# Editing a minibinder against a bile-acid 7-alpha-dehydratase

The target is a bile-acid 7-alpha-dehydratase from Pseudonocardiaceae, and the sequence used may cover just one domain of it. The binding site spans helices and strands and mixes hydrophobic, polar and charged side chains. The binder is a helical minibinder of 85 residues. All structures and binding effects described here are inferred by computation, and none is an experimental observation.

Target sequence: MDATHLATLEHIKRAKYRYLRCVDLKRWDELADTLTPDATAEYGTPALGKTLSFTGRDEILDFLRNTLGGDAIVTTHSAGQPEIDIDGDTATGTWHFDDKVIAAEHHTVITGSAFYEDRYERGDDGTWRIAHTGYLRLYETTMSTKDIPSLTITTNPPAPTATH

Starting binder sequence: RIEEIREFFAEGKYEEAADEAEELADEAVESGDEELREEVAELIEELMQLFAEEDDVSIASLAVKLQLSYNSFKMEIARAEADNN

The starting binder meets the target through helices 3 and 4. Helix 3 lies beside target L48 and K50, while helix 4 runs from target F54 and F63, past H106, to K146 and D147. Each candidate is built on, and compared with, the best design so far, called the template. Edits always refer to binder residues.

## E76->Q

E76->Q gives a worse predicted binder. In helix 4, E76 packs against target K146 and forms a salt bridge with it. Glutamine is similar in size and keeps the packing, but has no charge to pair with the lysine. Although binder D26 picks up a salt bridge to K146, helix 3 loses contacts with target L48 and K50. The acid at position 76 appears useful, and the template retains it.

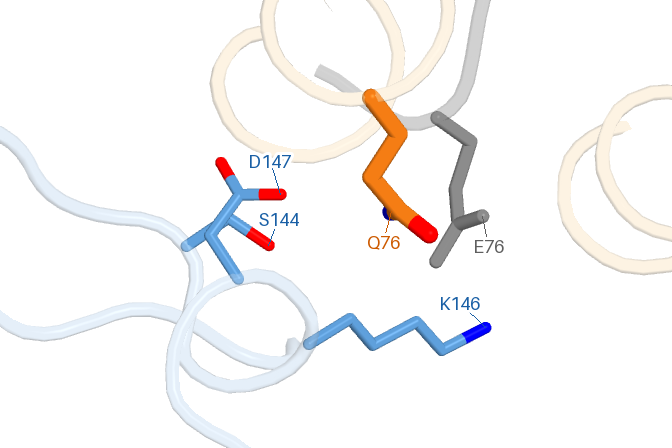
E76->Q beside target S144, K146 and D147, with the old side chain in gray, the new one in orange and target residues in blue. The close-ups each come from a single predicted structure, whose polar contacts are dashed; the discussion ignores those that don't recur across predictions.

## L68->V, S72->N and E76->Y

If L68->V, S72->N and E76->Y are engineered into helix 4, the target is expected to find the binder a looser partner. The shorter V68 gives up target A103 and packs on H106, T108 and I110. Where S72 only grazes H106, N72 hydrogen-bonds to its backbone and to target S144. Y76 also bonds to S144 but cannot form the salt bridge with K146, and helix 3 again loses contacts. The new hydrogen bonds apparently fail to compensate, though no single edit can be blamed. The template is unchanged.

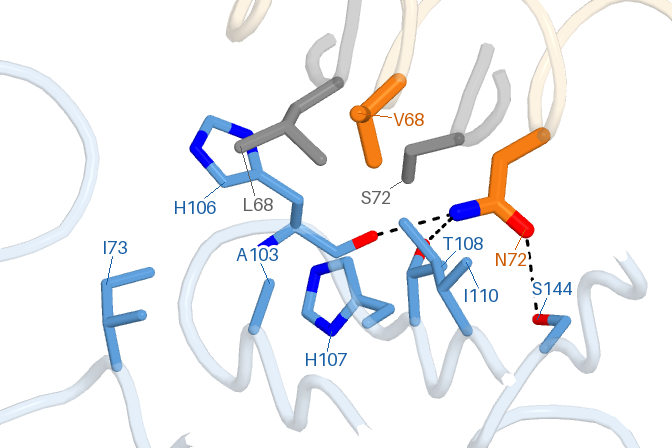
L68->V and S72->N with target A103, H106, T108, I110 and S144.

## V57->F and E76->S

Combining V57->F with E76->S disfavors predicted binding. V57, in helix 4, sits against target F54, E59, D62 and F63. The larger phenylalanine keeps the other contacts but loses F63, which suggests a poor fit for the ring. S76 is short and neutral and scarcely reaches target K146. Either edit could be responsible, and neither is kept.

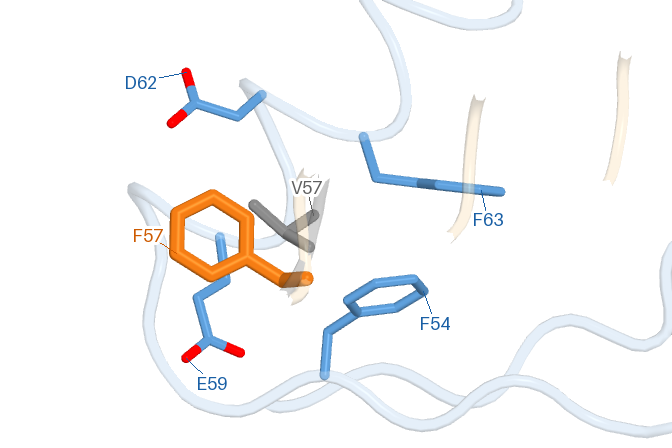
V57->F with target F54, E59, D62 and F63.

## E53->D

E53->D yields a better binder in the prediction. This helix 3 residue forms a salt bridge with target K50 both before and after the edit, so the contacts do not explain the gain. Aspartate is shorter by a methylene and may hold the same charge with less flexibility. The candidate becomes the template.

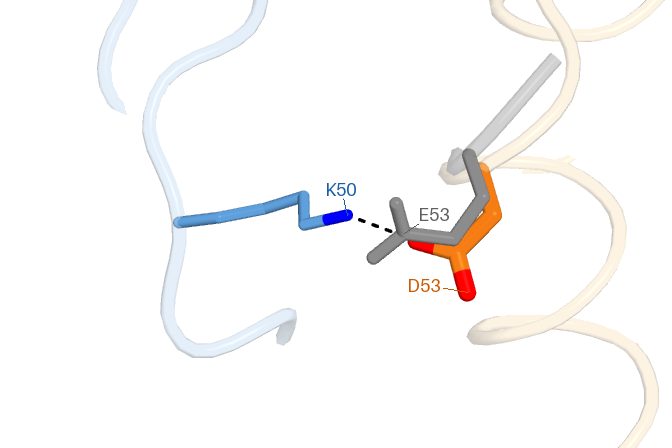
E53->D beside target K50.

## Q49->L, D53->L and E76->D

With Q49->L, D53->L and E76->D in place, the target is predicted to find an essentially unchanged partner. The leucines in helix 3 give up the hydrogen bond from Q49 to the backbone of target L48 and the salt bridge from D53 to K50, and make little contact themselves. The backbone of binder A52 gains a hydrogen bond to K50, which may offset these losses. D76 preserves the salt bridge to target K146, consistent with charge mattering more than length there. The template stays as it is.

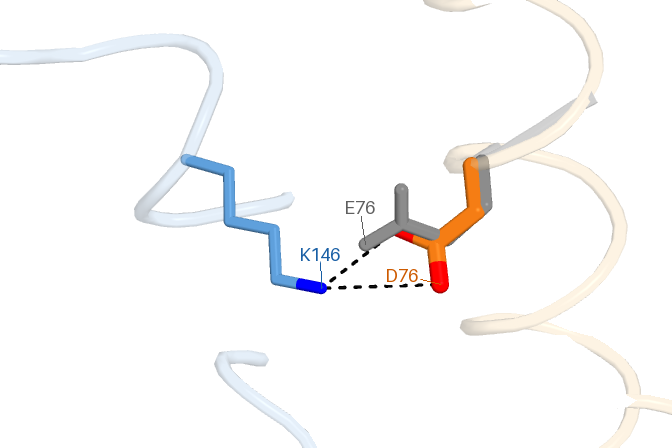
E76->D beside target K146.

## N71->R and S72->Q

Introducing N71->R and S72->Q into helix 4 favors binding in the model. N71 hardly reaches target T142. Arginine packs on I110 and T142, hydrogen-bonds to T142 and forms a salt bridge with E140, so its long stem and charged tip both find partners on the target's strands. Q72 packs on target H106, replacing the hydrogen bond that S72 makes to that residue's backbone in the template. The contacts point toward the arginine, but the edits are not tested separately. Both are carried forward.

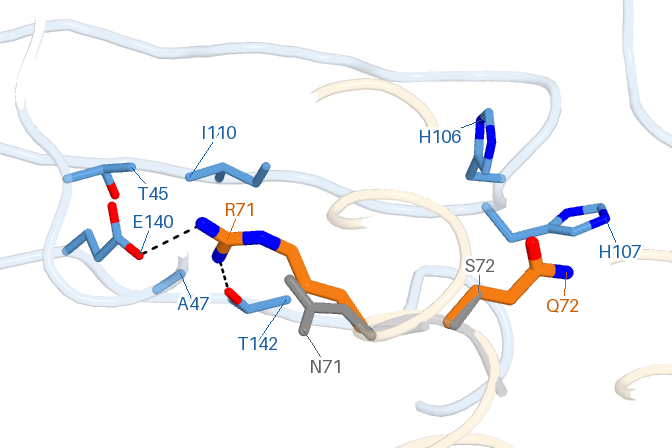
N71->R and S72->Q with target H106, I110, E140 and T142.

## V57->S and E76->S

V57->S with E76->S produces a weaker predicted binder. S57 keeps the valine's target neighbors and adds a hydrogen bond to E59, but offers less nonpolar surface to F54 and F63. S76 has no stable target contact, so the salt bridge with K146 disappears. Binder S61 also loses its hydrogen bond to target N66. Any of these changes may contribute, and the edits are dropped.

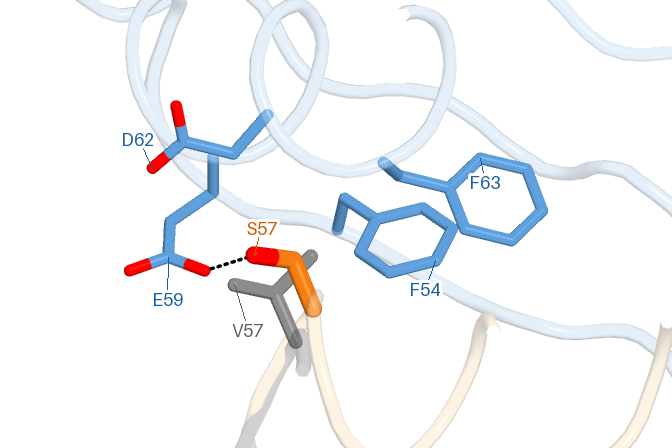
V57->S with target F54, E59, D62 and F63.

## Q67->E

If Q67->E is made alone, the target is expected to find a looser partner. Either side chain packs from helix 4 onto target A47, but glutamate brings a negative charge close to target E140. Repulsion is a plausible cost in this template, and binder A52 also loses its packing on target K50. The template keeps Q67.

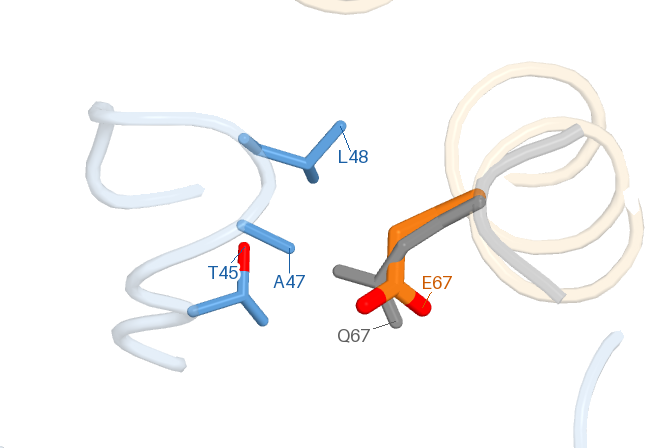
Q67->E with target T45, A47 and L48.

## M48->W, S61->A and Q72->N

Together, M48->W, S61->A and Q72->N strongly disfavor predicted binding. In helix 3, W48 packs on target L48 as methionine does, adding bulk without a new partner. In helix 4, A61 still touches target N66 but lacks the hydroxyl to hydrogen-bond with it, and the shorter N72 largely withdraws from H106. Binder Q49, A60 and L68 also lose contacts. The loss cannot be assigned to one edit, and none is retained.

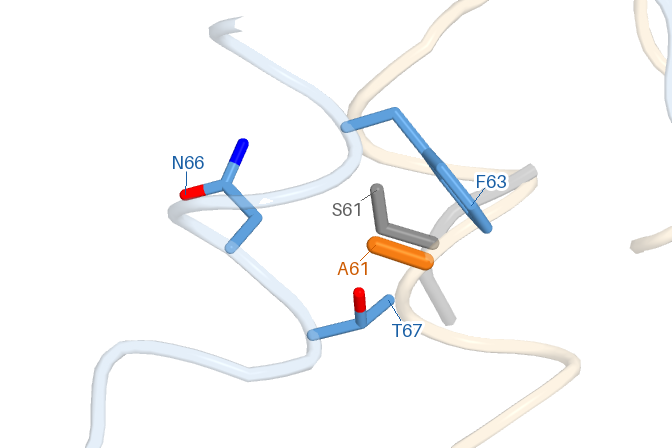
S61->A with target F63, N66 and T67.

## A63->V

A63->V makes a much worse binder in the prediction. A63, in helix 4, only brushes target L48, whereas valine packs against it. At the same time, binder S61 loses its hydrogen bond to target N66 and Q67 leaves A47. The branched side chain may shift the helix on the target, and valine is also less suited to helices than alanine. The template keeps A63.

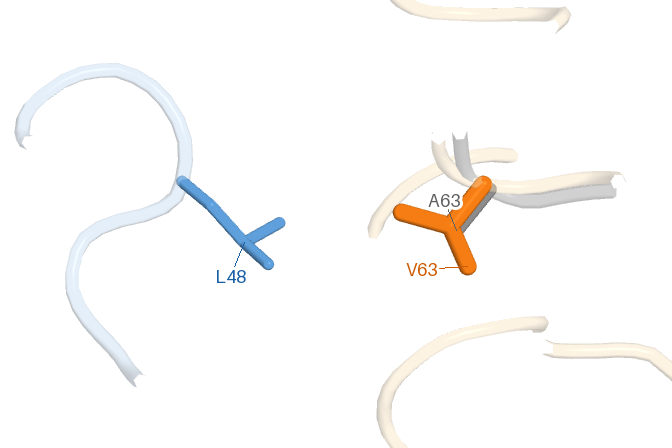
A63->V beside target L48.

## A52->Y, D53->S and V57->H

Given A52->Y, D53->S and V57->H, the target is predicted to find the binder a far looser partner. In helix 3, Y52 keeps alanine's packing on target K50, reaches L48 and adds a backbone hydrogen bond to K50, while S53 gives up the salt bridge. H57 hydrogen-bonds to target E59 but loses D62 and F63, and the bond between binder S61 and target N66 goes too. Poor seating of helix 4 may be part of the cause. The template is unchanged.

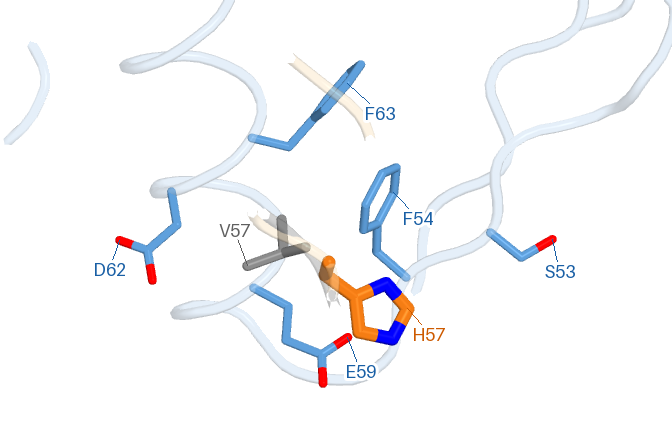
V57->H with target F54, E59, D62 and F63.

## A63->Y, S69->H and R79->Y

Placing A63->Y, S69->H and R79->Y in helix 4 sharply disfavors modelled binding. Y63 extends to target L48 and L52, and H69 packs on H106 where serine makes a hydrogen bond. Y79 makes only glancing contact, giving up the arginine's hydrogen bond to target S144 and salt bridge with D147. As with valine at position 63, binder S61 loses its bond to target N66. Crowding and lost polar pairing could both contribute, and the candidate is set aside.

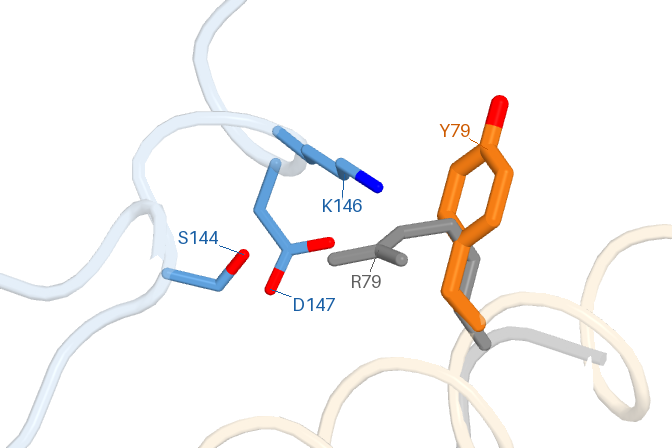
R79->Y with target S144, K146 and D147.

## Q49->M and R71->N

Q49->M with R71->N gives a poorer predicted binder. Methionine cannot reproduce the hydrogen bonds from Q49 to target K50 and the backbone of L48. N71 still packs on target T142 but loses the hydrogen bond to it, the packing on I110 and the salt bridge with E140. Binder Q67 bonds to E140 instead. The result supports a role for the arginine without isolating it, and the template keeps Q49 and R71.

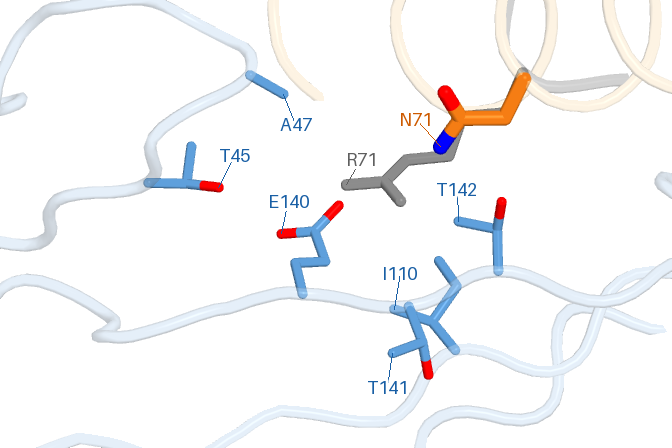
R71->N with target I110, E140 and T142.

## V57->F

If V57->F is engineered in on its own, the target is expected to find a much looser partner. Phenylalanine again loses target F63 while touching F54, E59 and D62, and binder S61 loses its hydrogen bond to target N66. This single edit suggests that the ring is too large to sit where valine does. V57 stays.

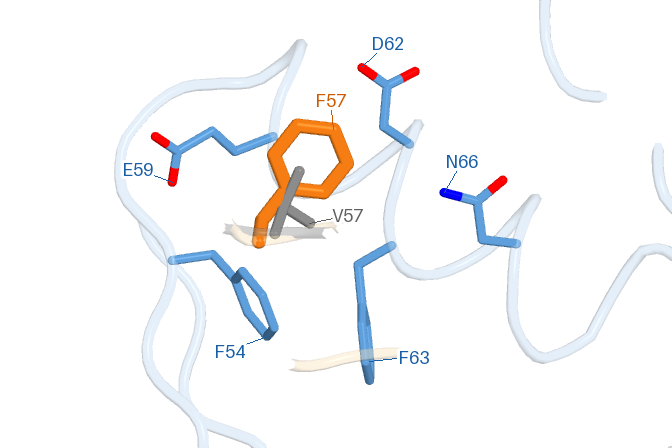
V57->F with target F54, E59, D62, F63 and N66.

## S58->E, Q67->E and M75->T

The combination of S58->E, Q67->E and M75->T in helix 4 favors predicted binding. S58 hardly contacts target N66, whereas the longer glutamate hydrogen-bonds to it. E67 packs on target A47 as glutamine does and again lies near the like charge of E140. T75 keeps only target S144, giving up methionine's packing on T108, T142 and M143. The new bond to N66 is a plausible source of the gain, but no edit is isolated, and the earlier cost of E67 may simply be outweighed. All three edits enter the template.

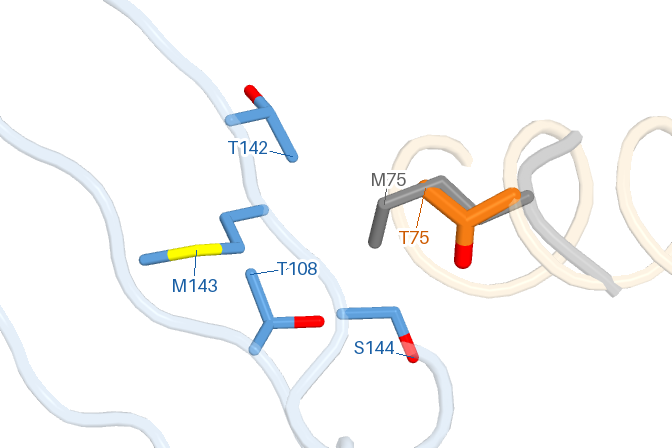
M75->T with target T108, T142, M143 and S144.

## Final design

The best design overall carries E53->D, S58->E, Q67->E, N71->R, S72->Q and M75->T. Its predicted binding is far better than that of the starting design, and its interface is modelled with confidence.

Final binder sequence: RIEEIREFFAEGKYEEAADEAEELADEAVESGDEELREEVAELIEELMQLFADEDDVEIASLAVKLELSYRQFKTEIARAEADNN

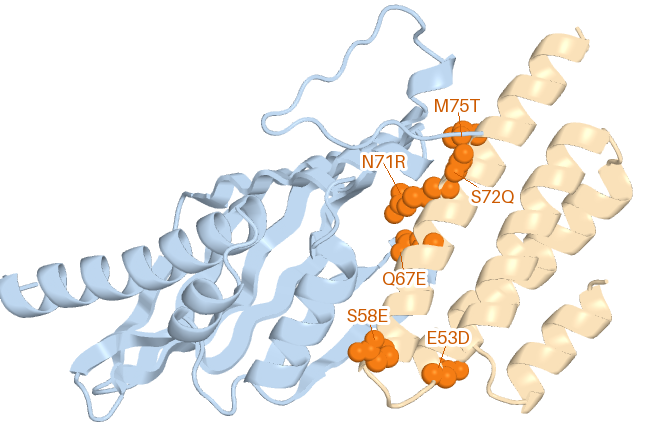
The whole final complex, with the target in pale blue, the binder in pale orange and side chains that differ from the start as orange spheres.

## What the target wants from a binder

The predictions favor compact nonpolar side chains along helix 4. Binder V57, A60 and V64 cover the patch around target F54 and F63, and L68 rests on A103 and H106. Beside this patch, they favor hydrogen bonds to target N66 from serine at position 61 and possibly glutamate at 58. The S61 bond is missing from every candidate with a large predicted loss.

The predictions also favor complementary charges: aspartate at binder position 53 for target K50, an acid at 76 for K146, and arginines at 71 and 79 for E140 and D147. Support for the arginines comes from combined edits, and the loss of D53 is tolerated in one combination.

They argue against aromatic rings at binder position 57, anything larger than alanine at 63 and neutral residues at 76, even when these add contacts. Glutamate at 67 is disfavored alone and is supported only alongside E58 and T75.